Mutating a minibinder against a Lactobacillus bacteriocin immunity protein

The binder covers a helical surface where exposed nonpolar side chains lie among acidic and basic ones. This surface belongs to the target, a bacteriocin immunity protein from Lactobacillus. Every structure and binding effect described here is computed rather than measured.

Target sequence: MFFNKKENEAEEAFKKQLETVANDPAVKANAALSNLIEAAVKKVEKSESIRSIASNLDTQLRSNFAENELPKAVISLQLDLARYSAVGANGVVLK

Starting binder, 64 residues: SSPEERAARAFRMRAFALGAAGPTLEEAKAAQREFERRFGGMKSSVVRDTREYLRLLIRDPELQ

Predicted starting complex, target first:
Amino acid sequence: MFFNKKENEAEEAFKKQLETVANDPAVKANAALSNLIEAAVKKVEKSESIRSIASNLDTQLRSNFAENELPKAVISLQLDLARYSAVGANGVVLK
Amino acid sequence: SSPEERAARAFRMRAFALGAAGPTLEEAKAAQREFERRFGGMKSSVVRDTREYLRLLIRDPELQ
Repeated sequence: MFFNKKENEAEEAFKKQLETVANDPAVKANAALSNLIEAAVKKVEKSESIRSIASNLDTQLRSNFAENELPKAVISLQLDLARYSAVGANGVVLK
Repeated sequence: SSPEERAARAFRMRAFALGAAGPTLEEAKAAQREFERRFGGMKSSVVRDTREYLRLLIRDPELQ
């Protein structure tokens, strides 16, 4: 049996979510944006805190891009990042 | 913490649950109106963050 089963599920779900966003054609067309998303994927792979990863990525997106520069997939991701920043792994598995 | 701050934190959790459930645009706007009626005059990080969350929710392409 896995310890912290809910945390592992949240990490896997968040990684898959970020990978899906990274593979979005509009994201792939923007190297700065792709690099930020891929860096977040690597942090999940290292089991860094979901709360910390989400907070940092949200800050970087807001610092580097105007809202109208962001693809639809990233706008939807920002919504989820705000939730994950506030409640951590539990925010990922609310569904 | 004050009763008002506790109520704002509870509303934030309700807003997160609403967003995760996939609301209609009208449900999101109704939540935003209720939020501003109850908490719009408060200056706290919970209120600021909740306001931003509701703003993003209304703009979410998935609600279109």

At the start, binder helix 3 runs across target R62, E67 and L79, while helix 1 rests against target R83, A86 and V87. Each round mutates the parent sequence, meaning the best design so far, and is judged against it. Residues belong to the binder unless marked as the target's.

1. A20→L and Y53→W enlarge two side chains. A20, in helix 1, grazes target R83, L94 and K95, while Y53, in helix 3, packs against target L79 and hydrogen-bonds to target R83. The variant ranks far worse and is dropped. It has no reliable bound pose. Both positions lie near target R83, so crowding is plausible, as is a cost from losing the tyrosine hydroxyl.

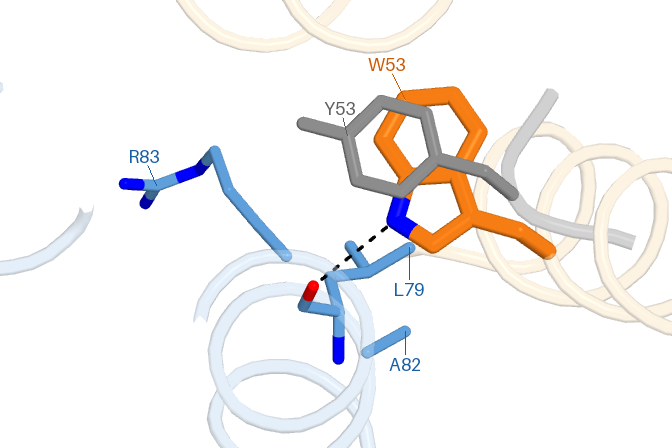
Y53→W beside target L79, A82 and R83, with the old side chain in gray, the new one in orange and target residues in blue. Only one of the repeated predictions is pictured each time, with dashes for its possible hydrogen bonds; a bond that most other predictions lack is treated as absent in the text.

2. E52→D and L57→M both fall in helix 3, where E52 lies against target R62 in a salt bridge and L57 contacts target L79. Computed binding is about the same, and the parent sequence stays. The shorter D52 has no steady target contact, and M57 only brushes target L79. M13 loses target V87, R55 loses both its bridge to target E67 and its proximity to the like-charged target R62, and Y53 gains packing against target R83. These changes may offset one another, but the bridge from position 52 appears dispensable here.

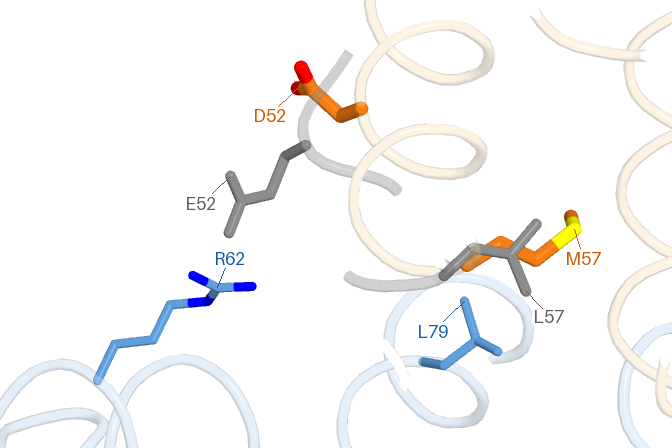
L57→M and E52→D with target R62 and L79.

3. R12→E reverses the charge of a helix 1 residue that lightly touches target A86. The variant is predicted to bind more weakly and is not kept. E12 makes no lasting contact, and R59 stops packing against target E67. The added negative charge may disturb the local electrostatics, though the contacts show no direct link between these changes.

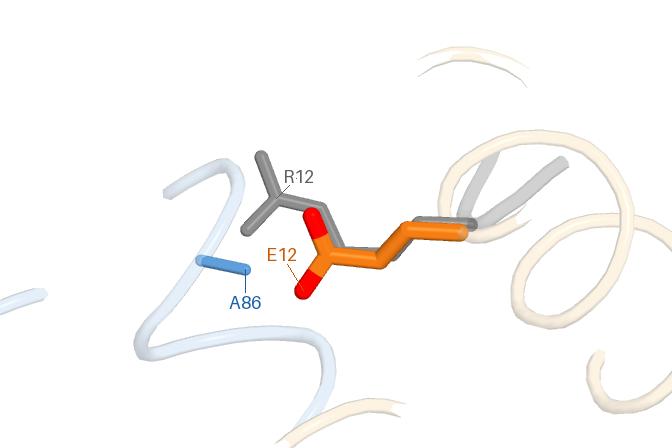
R12→E with target A86.

4. F16→Y adds a hydroxyl to the helix 1 ring that covers target R83, A86 and V87, and E52→K reverses the charge paired with target R62. Computed binding goes down sharply, so neither is kept. Y16 retains the same packing partners. K52 finds a salt bridge to target D58 but puts a positive charge beside target R62, which R55 no longer approaches. Repulsion at K52 is the likelier cause, although the hydroxyl's effect is not isolated.

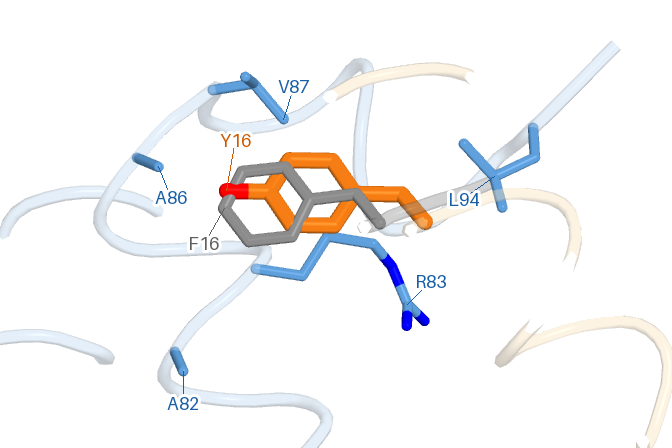
F16→Y among target A82, R83, A86, V87 and L94.

5. E52→A removes the acid that bridges to target R62, and L56→Y replaces a helix 3 leucine seated on target Q78 and L79. The pair underperforms badly in silico and is discarded. The binder cannot be placed with confidence. Since round 2 loses the same bridge at little apparent cost, a poor fit for the bulky tyrosine is a reasonable suspicion.

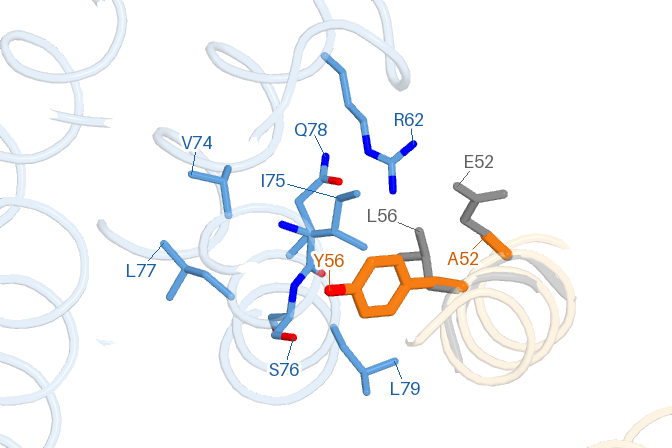
L56→Y and E52→A, overlaid on the parent's pose, with target R62, I75, Q78 and L79.

6. R59→A truncates a helix 3 arginine that lies along target E67 and forms a salt bridge with it. The predicted effect is negative, and R59 stays. A59 merely skims target I75, and L56 loses its contact with target Q78. Alanine offers neither the reach nor the charge to engage the target glutamate, which probably explains the decline.

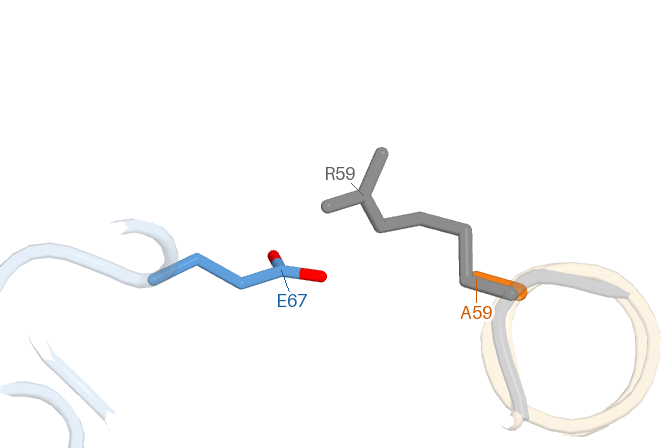
R59→A with target E67.

7. R9→F and R12→Q remove two positive charges from helix 1. R9 has no stable target contact, and R12 just reaches target A86. The variant ranks better and becomes the parent sequence. Neither F9 nor Q12 holds a steady contact, so the interface does not explain the gain, and neither mutation can take the credit alone. Alongside round 3, this suggests that position 12 accepts a neutral side chain more readily than an acidic one.

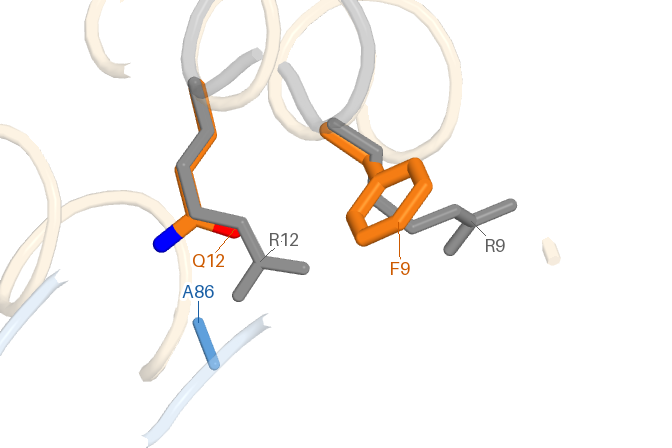
R12→Q and R9→F with target A86.

8. A20→M lengthens a residue in glancing contact with target R83 and V93. Y53→R replaces the ring that now packs against target L79 and R83 and hydrogen-bonds to the latter. The variant is predicted to bind far more weakly and is set aside. No dependable pose emerges. Arginine would trade aromatic packing for a positive charge near target R83, but rounds 1 and 8 both also enlarge A20, so either position could be responsible.

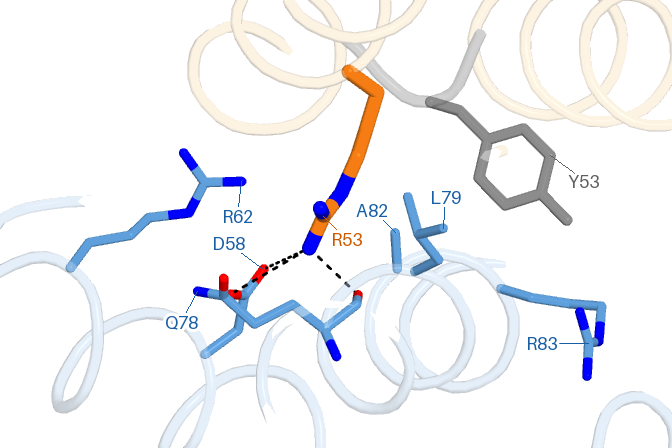
Y53→R among target D58, R62, Q78, L79, A82 and R83.

9. L57→P changes a helix 3 residue that rests on target L79. The predicted effect is strongly negative, and the leucine is retained. The modelled complex is too uncertain to yield contacts. Proline lacks the backbone amide hydrogen that a helix needs, and methionine is tolerated here in round 2, so a distorted helix is a likelier cause than the lost leucine contact.

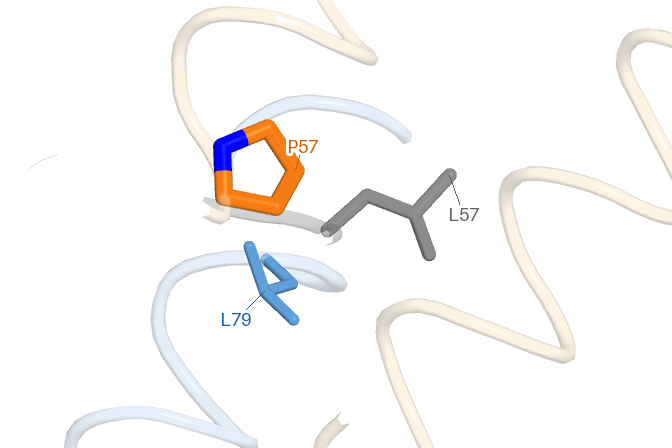
L57→P with target L79.

10. E52→P replaces the glutamate that packs and pairs with target R62. This variant ranks far worse, leaving the parent sequence unchanged. It has no trustworthy pose either. The aspartate variant also gives up this salt bridge yet holds its rank, so the damage probably comes from proline disrupting helix 3 right next to Y53.

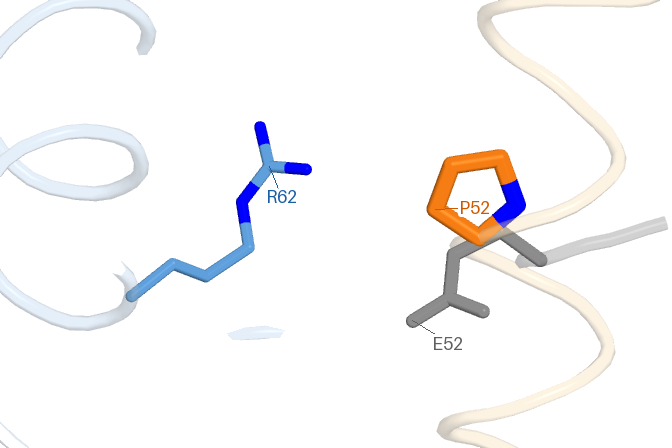
E52→P with target R62.

11. R59→E reverses the charge that lies against and bridges to target E67, while E62→Q neutralizes a helix 3 residue that grazes target S76. Computed binding goes down steeply, and both are dropped. E59 now sits near the like charge of target E67, Q62 still grazes target S76, and E52 loses its packing against target R62. Turning attraction into repulsion would explain a larger loss than alanine causes in round 6, though Q62 may contribute.

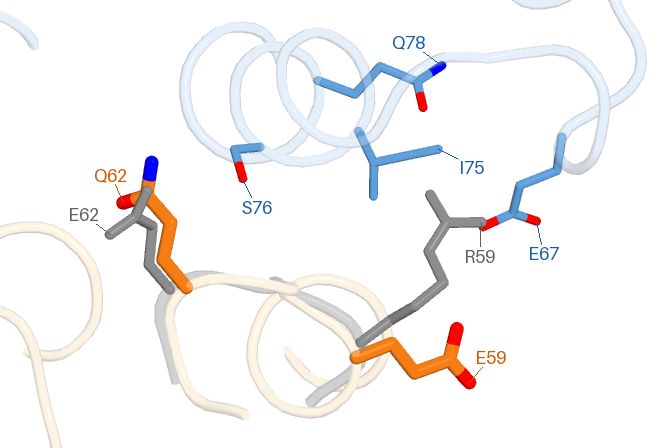
R59→E and E62→Q with target E67, I75, S76 and Q78.

12. G19→R puts a long, basic side chain on helix 1, where glycine makes only faint contact with target R83. The variant is predicted to bind more tightly and is the new parent sequence. R19 forms a salt bridge with target D80, hydrogen-bonds to the backbone of target S76 and lies across target L79. F16 and Y53 both gain packing against target A82. These additions seem to outweigh the nearby positive charge of target R83 and several losses: F16 leaves target V87, Y53 gives up its hydrogen bond to target R83, and L57 loosens from target L79.

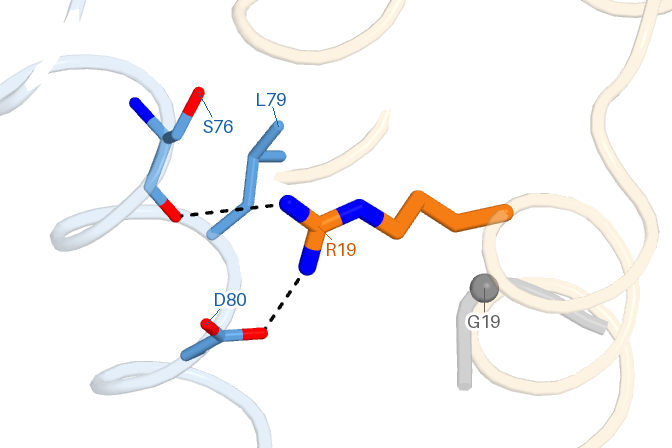
G19→R with target S76, L79 and D80.

13. D60→E lengthens a helix 3 acid that currently packs against target L79, and Q64→N shortens the last residue, which sits in a loop without a steady partner. The pair outperforms the parent sequence in silico and is carried forward. E60 packs against target S76 and L79 and makes a hydrogen bond to that serine, as D60 does in the starting design. N64 brushes target K72, and L63 takes over from P61 on target K72 and I75. The longer acid may reach the serine more comfortably, but the rearranged tail could matter as much.

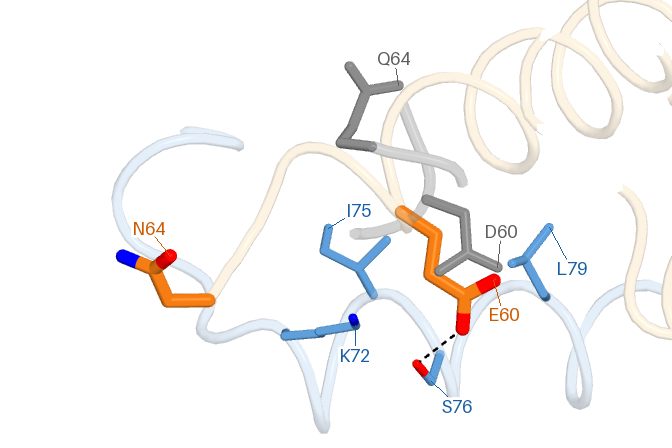
D60→E and Q64→N with target K72, I75, S76 and L79.

14. R55→E and L56→M alter neighbors in helix 3. R55 bridges to target E67 while lying near target R62, and L56 sits on target L79. The variant ranks far worse and is abandoned. No convincing complex is predicted. Although glutamate could favor target R62, it would repel target E67, and flexible methionine may fill the leucine's place less well. The two effects cannot be separated.

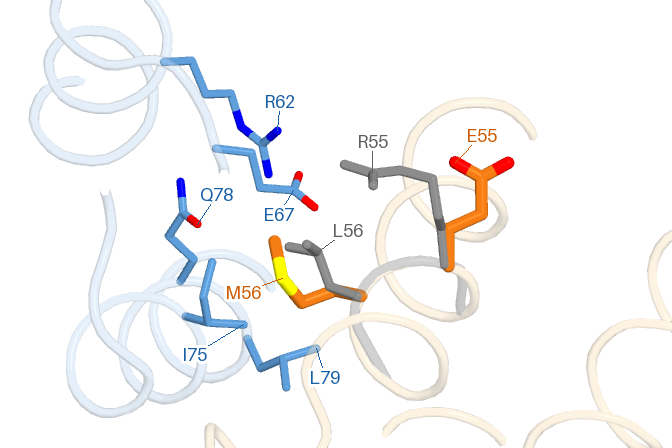
L56→M and R55→E, overlaid on the parent's pose, with target R62, E67, I75, Q78 and L79.

15. F16→I removes the ring covering target A82, R83 and A86, and R19→F replaces the arginine that engages target S76, L79 and D80. The predicted effect is large and negative, so the parent sequence stands. The binder's placement becomes uncertain. Phenylalanine cannot supply the arginine's salt bridge or hydrogen bond, and branched isoleucine offers less flat surface than a ring, so either change could unseat helix 1.

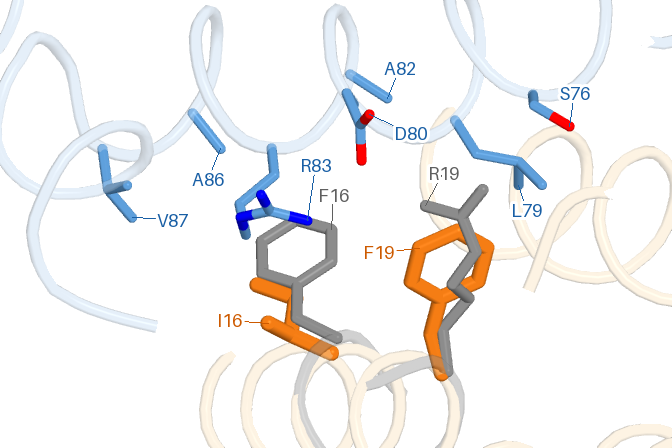
F16→I and R19→F, overlaid on the parent's pose, with target S76, L79, D80, A82, R83 and A86.

16. L57→Y enlarges a residue that now only skims target L79. E60→D shortens the acid that hydrogen-bonds to target S76 and packs against it and target L79. The variant is predicted to bind much more weakly and is rejected. There is no reliable pose to inspect. Earlier parent sequences carry D60 and still dock, which points toward the tyrosine's bulk, although the shorter acid may add to the loss.

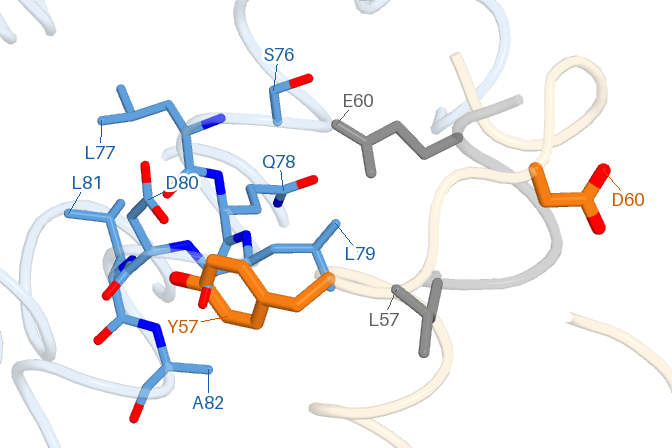
E60→D and L57→Y, overlaid on the parent's pose, with target residues S76 through A82.

The best design is the one from round 13, carrying R9→F, R12→Q, G19→R, D60→E and Q64→N. It ranks far better than the start, and its interface is predicted with confidence.

Final binder: SSPEERAAFAFQMRAFALRAAGPTLEEAKAAQREFERRFGGMKSSVVRDTREYLRLLIREPELN

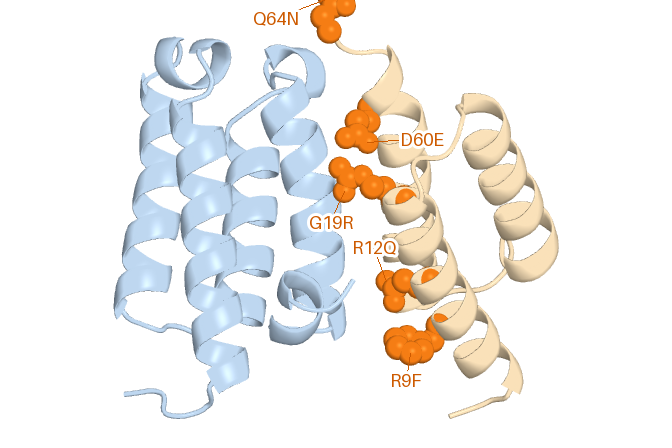
The whole final complex, with the target in pale blue, the binder in pale orange and side chains that differ from the start as orange spheres.

The predictions favor a binder that surrounds target L79, here with Y53, L56 and the long side chains of R19 and E60. Nonpolar cover extends to either side, with an aromatic F16 on target A82, R83 and A86, M13 on target V87, and L63 on target K72 and I75. Around this packing, they favor matched polar partners: arginine at 19 for target D80, arginines at 55 and 59 for target E67, and glutamate at 60 for target S76. Single mutations give the clearest support to R19 and R59. E52 pairs with target R62, though that bridge appears optional.

The predictions disfavor proline in helix 3 and an acid at position 12. On the less certain evidence of paired mutations, they also disfavor acids facing target E67, lysine facing target R62, bulkier residues at positions 20, 56 and 57, and replacing Y53 with tryptophan or arginine.